The site on this target, a glutaredoxin-like protein from Columba livia, poses a mixed chemical problem. Prolines, a cysteine and aliphatic side chains lie among tyrosines and charged groups, mostly on loops, so a binder must cover nonpolar surface while accommodating polar atoms.

Target sequence: MVLCFLSRTLQLGRYSCSPLGRHLCSTSTNKPVLTLFTKKPCPLCDEAMEVLEPYKKRFVLQEVDITLPENSAWYDKYKYDIPVFHLNGKFLMKHQVDIQKFEDQLMKLELQDDGNQ

Starting minibinder, 75 residues: SNKEIRRVLYYLANYYHGEAEEVPGEPYKYVLEIDIKYLSAFIEEIKEEPYIRIIKIERISENRVRLFVEGIPEQ

Predicted complex (target, then binder):
């Protein structure tokens, strides 16, 4: 049934049970956050984001520019590692996209979210 | 060390979608090729490295530059 992916509320009507918004219904807020540590210019970041383009609806992108003064600790840590990706705050990959690892981790998080229903 | 300089230079070449090569038989000497549009960014990054110096920059085509880069052996 097509309700399988957001199902639980679809057949109950589209009027959201907003208030219960219950966090079991917070699927829109359940997208993992992909953090890109970057700087400008970053041609390698541009390439990485092209590889990730097919997945952009399955995560929220957060960019952290390591050259900003407030990010000096990240600059010291990642200066010669950019681009660096964290997924939900945990280091995932660097330099180039490891699409297999990304997809595996993304699927694990999505299944975990389904299991949390 | 030459190993560390190599890591930095090869990383930077890859970062800018360019190429880097250690000069055969001459440790601490490197040749890089990058798109000229990234030249100023590359120079700014190298200025942060006290043990790496740009010796010469050649324009090899309309859009490409070749950089001769040397490391300074640690004392």
């Amino acid at each position: 049934m097509v309700l399988c992916f957001l199902s639980r509320t679809l057949q109950l009507g589209r009027y959201s049970c907003s208030p219960l918004g219950r966090h079991l219904c917070s699927t829109s807020t359940n997208k993992p956050v992909l953090t890109l540590f970057t700087k400008k210019p970053c041609p390698l970041c541009d390439e990485a984001m092209e590889v990730l383009e097919p997945y952009k609806k399955r995560f929220v992108l957060q960019e952290v520019d390591i050259t900003l003064p407030e990010n000096s600790a990240w600059y010291d840590k990642y200066k010669y590692d950019i681009p660096v990706f964290h997924l939900n705050g945990k280091f995932l990959m660097k330099h180039q996209v490891d699409i297999q690892k990304f997809e595996d981790q993304l699927m694990k998080l999505e299944l975990q979210d389904d299991g949390n229903q | 060390s030459n190993k560390e300089i190599r890591r930095v230079l090869y990383y930077l070449a890859n970062y800018y979608h360019g190429e880097a090569e250690e000069v055969p038989g001459e440790p601490y000497k490197y040749v890089l090729e990058i798109d000229i549009k990234y030249l100023s960014a590359f120079i700014e990054e190298i200025k942060e490295e006290p043990y790496i110096r740009i010796i010469k920059i050649e324009r090899i085509s309309e859009n490409r530059v070749r950089l001769f880069v040397e490391g300074i052996p640690e004392q």

All structures and effects on binding here are computed, from a prediction model's assessment of the interface, rather than measured. Each mutant is compared with the reference, the best design so far, which is initially the starting sequence.

## Mutant 1

What follows from H to M at position 17, Y to L at 38 and E to Q at 45? A large predicted loss. The binder's loop residues 17 and 38 still touch the target's P43, but methionine gives up histidine's hydrogen bonds to the target's E47 and P43 backbone. In helix 2, Q45 replaces a salt bridge to the target's K39 with a hydrogen bond. The pose shifts, and no single mutation can be blamed.

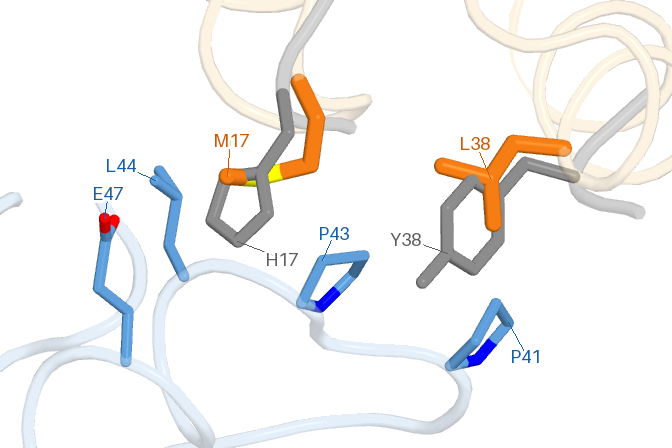
H to M at 17 and Y to L at 38 near target P43 and E47, with old side chains gray, new ones orange and target residues blue. Throughout, dashed lines are the polar contacts of just the one model drawn; the description keeps to bonds found in a majority of the models.

## Mutant 2

How does Y to H at position 15, in helix 1, fare? It is predicted to weaken binding greatly. Tyrosine lies against the target's K39, P41, C42, P43 and I82. Histidine loses both prolines and the hydrogen bonds to the P41 and L44 backbone, though it gains one to the I82 backbone. A smaller, more polar ring probably suits this largely nonpolar patch poorly.

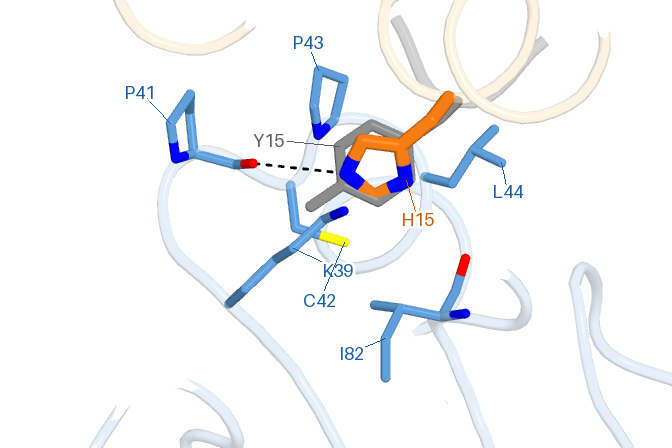
Y to H at 15, with target P41, C42, P43 and I82.

## Mutant 3

What about N to Q at position 14, Y to R at 15 and H to N at 17? This mutant underperforms in silico. Q14 makes fuller contact with the target's L44, but R15 and N17 both lose the target's P43. Arginine also brings positive charge near the target's K39, a plausible penalty that is not isolated here.

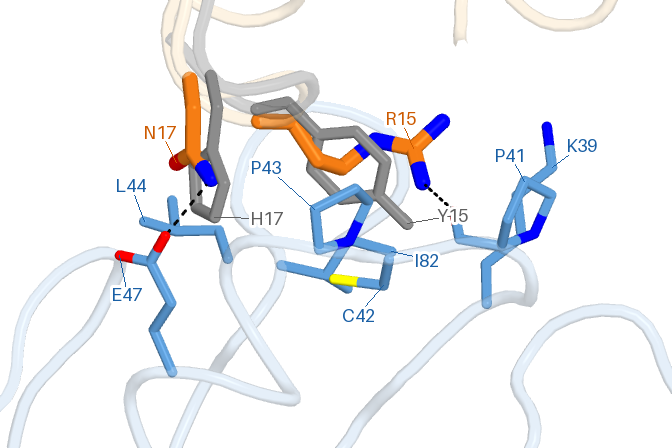
Y to R at 15 and H to N at 17, with target K39, P43 and E47.

## Mutant 4

What does E to T at position 48, in helix 2, do? It is predicted to be neutral, so the reference stays. Glutamate hydrogen-bonds to the target's Y75 and pairs with its K79, whereas threonine only hydrogen-bonds to K79. That salt bridge appears dispensable, as does the bond from the binder's H17 to the target's P43 backbone, which also disappears.

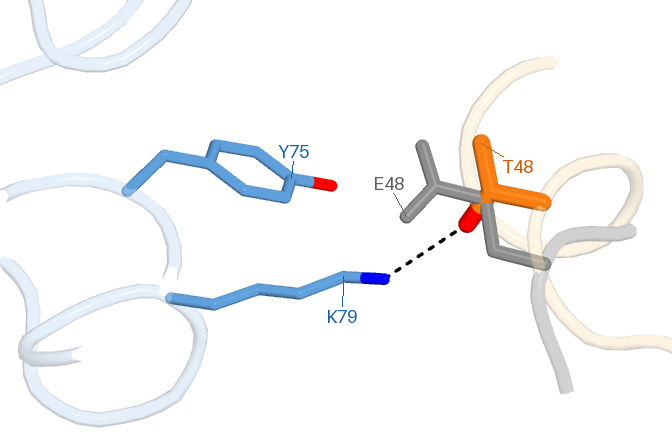
E to T at 48, with target Y75 and K79.

## Mutant 5

What is the effect of Y to M at position 11, in helix 1? The predicted loss is large. Tyrosine rests against the target's Y80, D81 and H95 and hydrogen-bonds to its I82 backbone. With methionine, the binder cannot be placed reliably. A flexible chain with no hydroxyl presumably cannot replace that combination of flat surface and hydrogen bonding.

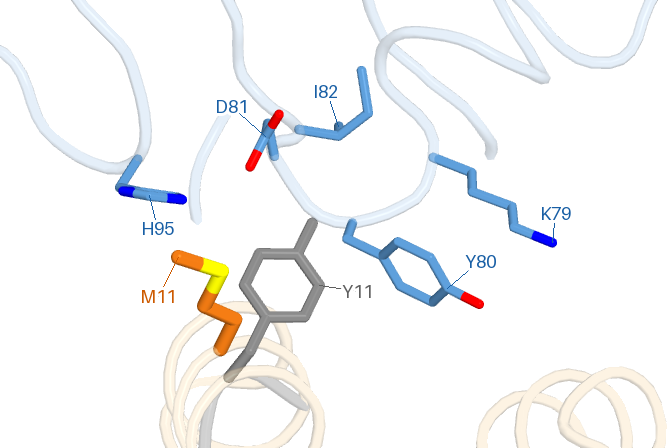
Y to M at 11, with target Y80, D81, I82 and H95.

## Mutant 6

How do Y to N at position 15 and Y to R at 38 fare together? They are predicted to be strongly deleterious. Both tyrosines cover the target's P43, and the mutant has no dependable pose. Polar replacements probably make poor partners for proline, though either mutation could be responsible.

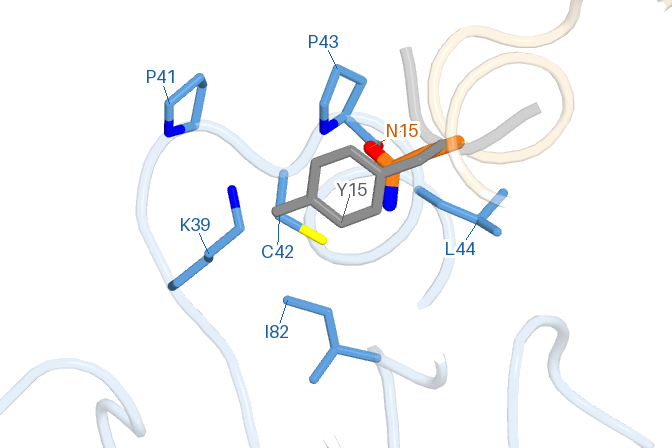
Y to N at 15, with target P41, C42 and P43.

## Mutant 7

What comes of L to F at position 12, Y to Q at 15 and A to I at 41? The mutant underperforms badly in silico. F12 only grazes the target's Y80, which leucine packs against. Q15 touches the target's C42, P43 and L44 but loses P41 and I82, while the binder's I41 keeps alanine's contact with P41. Poorer nonpolar packing at 12 or 15 may contribute.

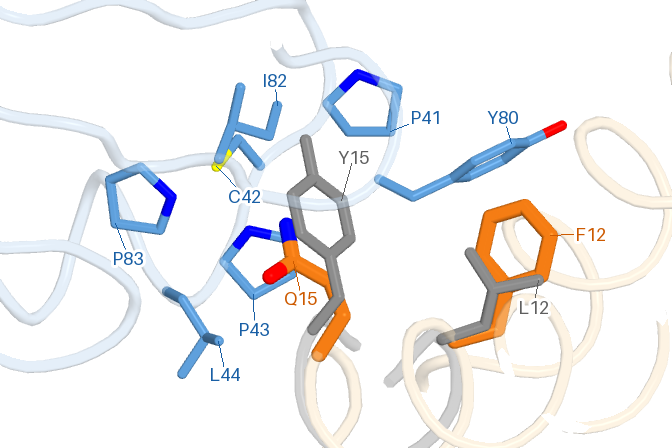
Y to Q at 15 and L to F at 12, with target P43, Y80 and I82.

## Mutant 8

What happens with Y to G at position 11, Y to F at 16 and H to N at 17? Binding is predicted to weaken sharply, and no trustworthy pose emerges. Glycine removes the ring that meets the target's Y80 and can destabilize a helix. This fits mutant 5, although the other mutations, beside the target's P43, may also matter.

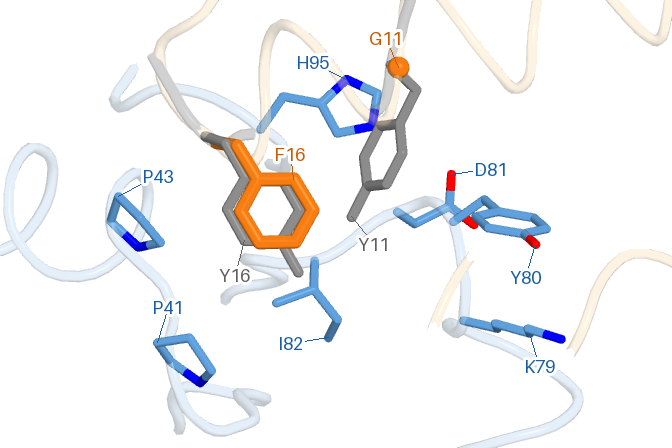
Y to G at 11 and Y to F at 16, laid onto the reference pose, with target P43 and Y80.

## Mutant 9

What about Y to L at position 38 with A to L at 41? The result is a large predicted loss. The original residues touch the target's P43 and P41, respectively, and the mutant's placement is uncertain. Losing the ring or crowding alanine's space could explain it, but neither is tested alone.

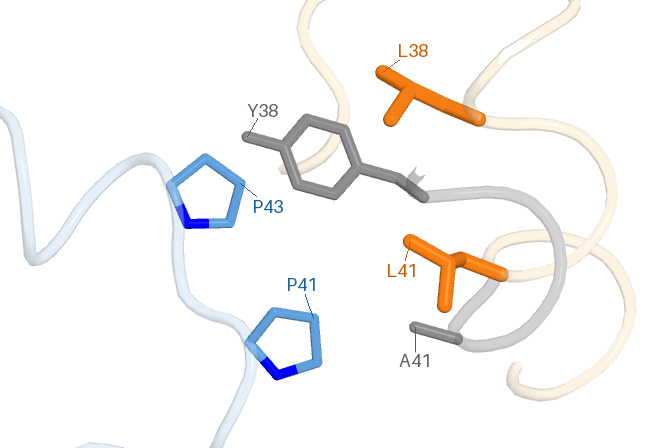
Y to L at 38 and A to L at 41, with target P41 and P43.

## Mutant 10

How does E to L at both positions 48 and 49 fare? It is predicted to be highly deleterious. The glutamates pair with the target's K79 and hydrogen-bond to its Y75 and Y80, respectively. L48 makes no lasting contact, and L49, in the loop after helix 2, merely brushes Y80. This edge of the site seems to favor polar partners.

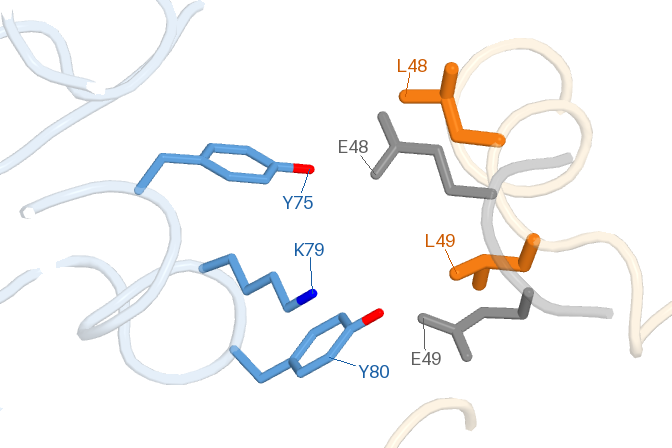
E to L at 48 and 49, with target Y75, K79 and Y80.

## Mutant 11

What does E to I at position 70, in strand 4, do? No appreciable change is predicted, and it is not kept. Neither side chain makes steady contact with the target, which probably explains the indifference.

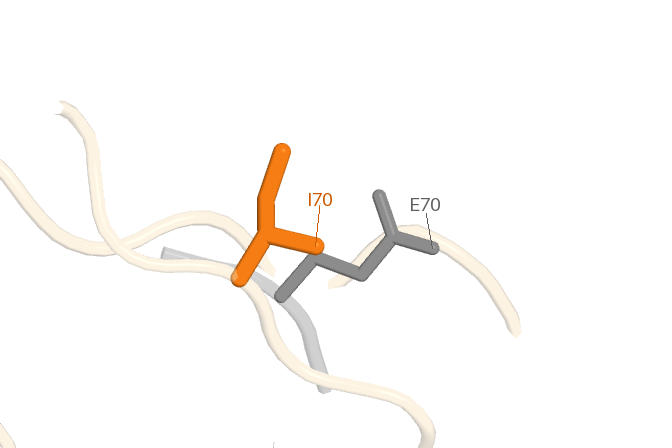
E to I at 70, with no target residue close enough to draw.

## Mutant 12

What follows from E to N at position 45? It is predicted to weaken binding. As with glutamine in mutant 1, a salt bridge to the target's K39 becomes a hydrogen bond. Negative charge near that lysine therefore seems useful.

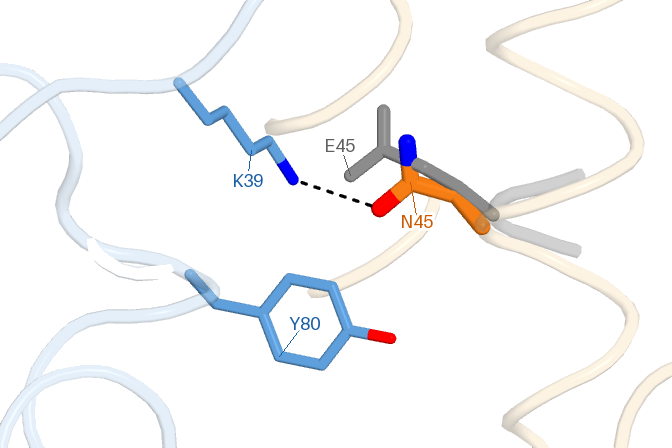
E to N at 45, with target K39 and Y80.

## Mutant 13

How do N to L at position 14, Y to T at 15 and E to D at 49 combine? They are predicted to be neutral and are not kept. T15 hydrogen-bonds to the target's K39 but leaves its prolines, and the shorter D49 loses the target's K79. Meanwhile L14 settles against the target's L44, and the binder's Y16 and Y38 reach the target's P41. These new contacts may offset the losses.

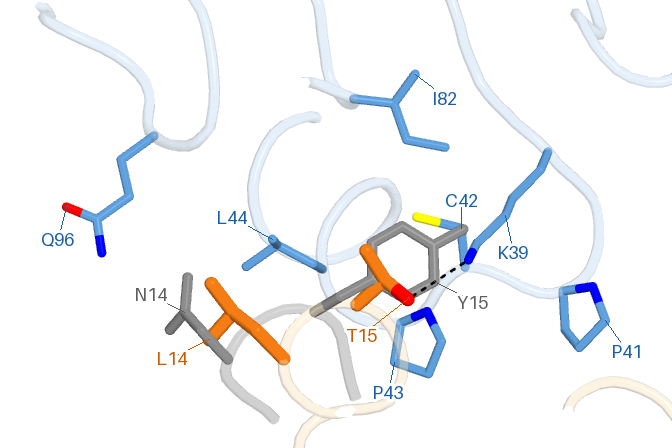
Y to T at 15 and N to L at 14, with target K39, P41 and L44.

## Mutant 14

What comes of V to L at position 8 and E to D at 45? A predicted gain, and this mutant becomes the reference. In helix 1, L8 meets the target's Y80 as valine does, and D45 preserves the salt bridge to the target's K39. The partners are unchanged, so contacts neither explain the gain nor show which mutation supplies it.

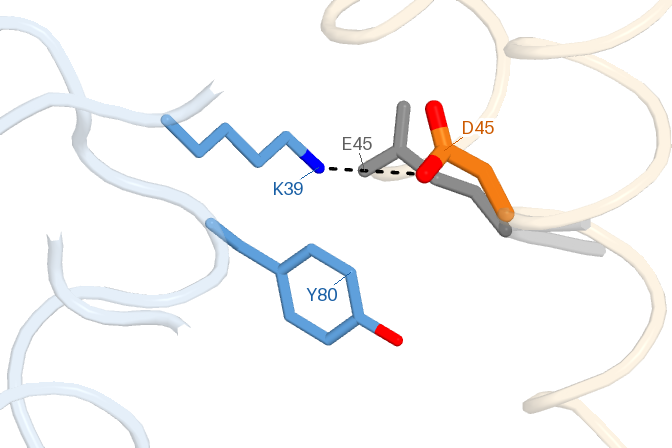
E to D at 45, with target K39 and Y80.

## Mutant 15

What is the effect of Y to L at position 15? It is predicted to strengthen binding and is carried forward. Leucine keeps the packing on the target's I82 and the backbone hydrogen bond to its L44, while shedding tyrosine's other contacts. The binder's Y16 now hydrogen-bonds to the target's K39. A compact nonpolar side chain may fit better here, letting a neighbor serve the lysine.

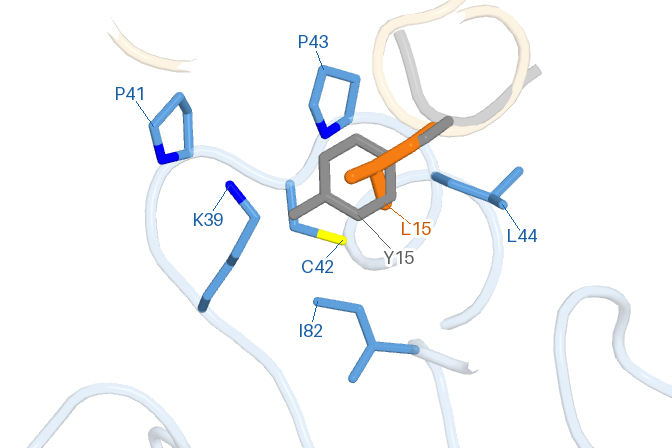
Y to L at 15, with target K39, L44 and I82.

## Mutant 16

What about L to I at position 8, N to R at 14 and L to M at 15? This mutant outperforms in silico and becomes the reference. M15 spreads across the target's C42, P43, L44 and I82. I8 stays on the target's Y80, and R14 barely reaches L44. The binder's R7 gains a salt bridge to the target's D81 and a hydrogen bond to the Y80 backbone, while the binder's D45 loses its salt bridge. Methionine's flexible nonpolar reach may help, but its share is not isolated.

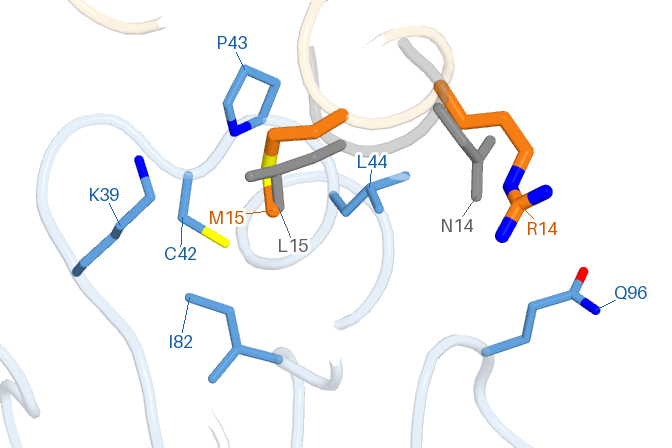
L to M at 15 and N to R at 14, with target C42, P43, L44 and I82.

## Mutant 17

How does L to A at position 12 fare? It is predicted to be neutral, so leucine stays. Alanine loses contact with the target's Y80, while the binder's D45 regains the target's K39. Either these changes balance or leucine's contact matters little.

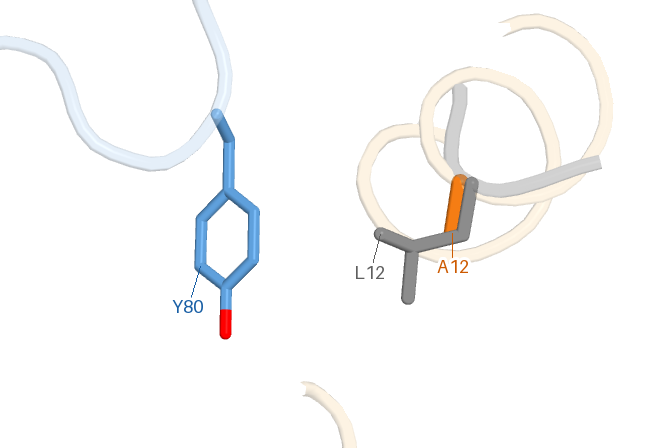
L to A at 12, with target Y80.

## Mutant 18

What happens with Y to V at position 11, M to N at 15 and E to V at 48? The predicted loss is large. V11 keeps the target's Y80 but loses D81 and the hydrogen bond to the I82 backbone. N15 only skims the nonpolar patch, and V48 cannot hydrogen-bond to the target's Y75. Each resembles an earlier unfavorable change, though their contributions cannot be separated.

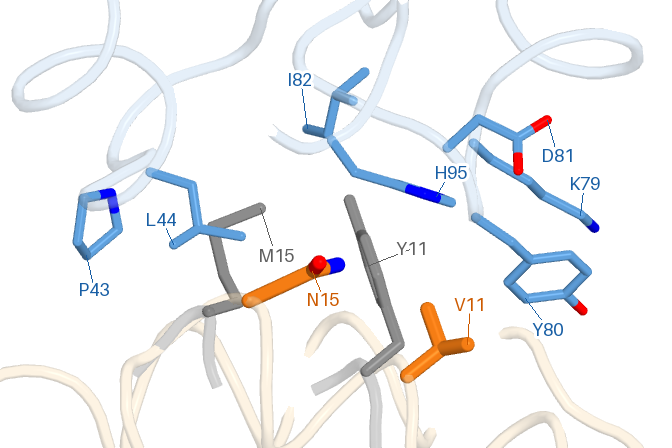
M to N at 15 and Y to V at 11, with target P43, L44, Y80 and I82.

## What the predictions favor

Mutant 16 is the best design overall, with a confidently modelled interface and a large predicted gain over the start. It carries I8, R14, M15 and D45.

Final sequence: SNKEIRRILYYLARMYHGEAEEVPGEPYKYVLEIDIKYLSAFIEDIKEEPYIRIIKIERISENRVRLFVEGIPEQ

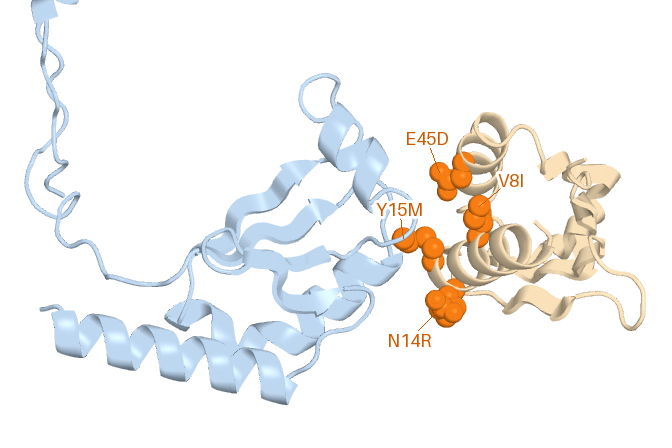
The final complex, with the target pale blue, the binder pale orange and side chains that differ from the start as orange spheres.

The predictions favor an interface built on helix 1. Binder position 11 wants tyrosine, against the target's Y80 and D81 and bonded to its I82 backbone; every mutant replacing it has a large predicted loss. Position 15 favors leucine or methionine on the nonpolar patch around the target's I82. Histidine there is predicted to be deleterious, as are combinations containing asparagine, glutamine or arginine, while threonine is tolerated in one combination. An aliphatic residue at 8 and arginine at 7 accompany these in the best design, and position 12 tolerates alanine.

Around the target's prolines, the binder's Y16, H17, Y38 and small A41 are best retained, although the evidence comes only from combined mutations. At the polar edges, the predictions favor an acid at 45, even though its salt bridge to the target's K39 comes and goes, and polar residues at 48 and 49 facing the target's Y75, K79 and Y80. They argue against a neutral amide at 45 and against making both 48 and 49 hydrophobic.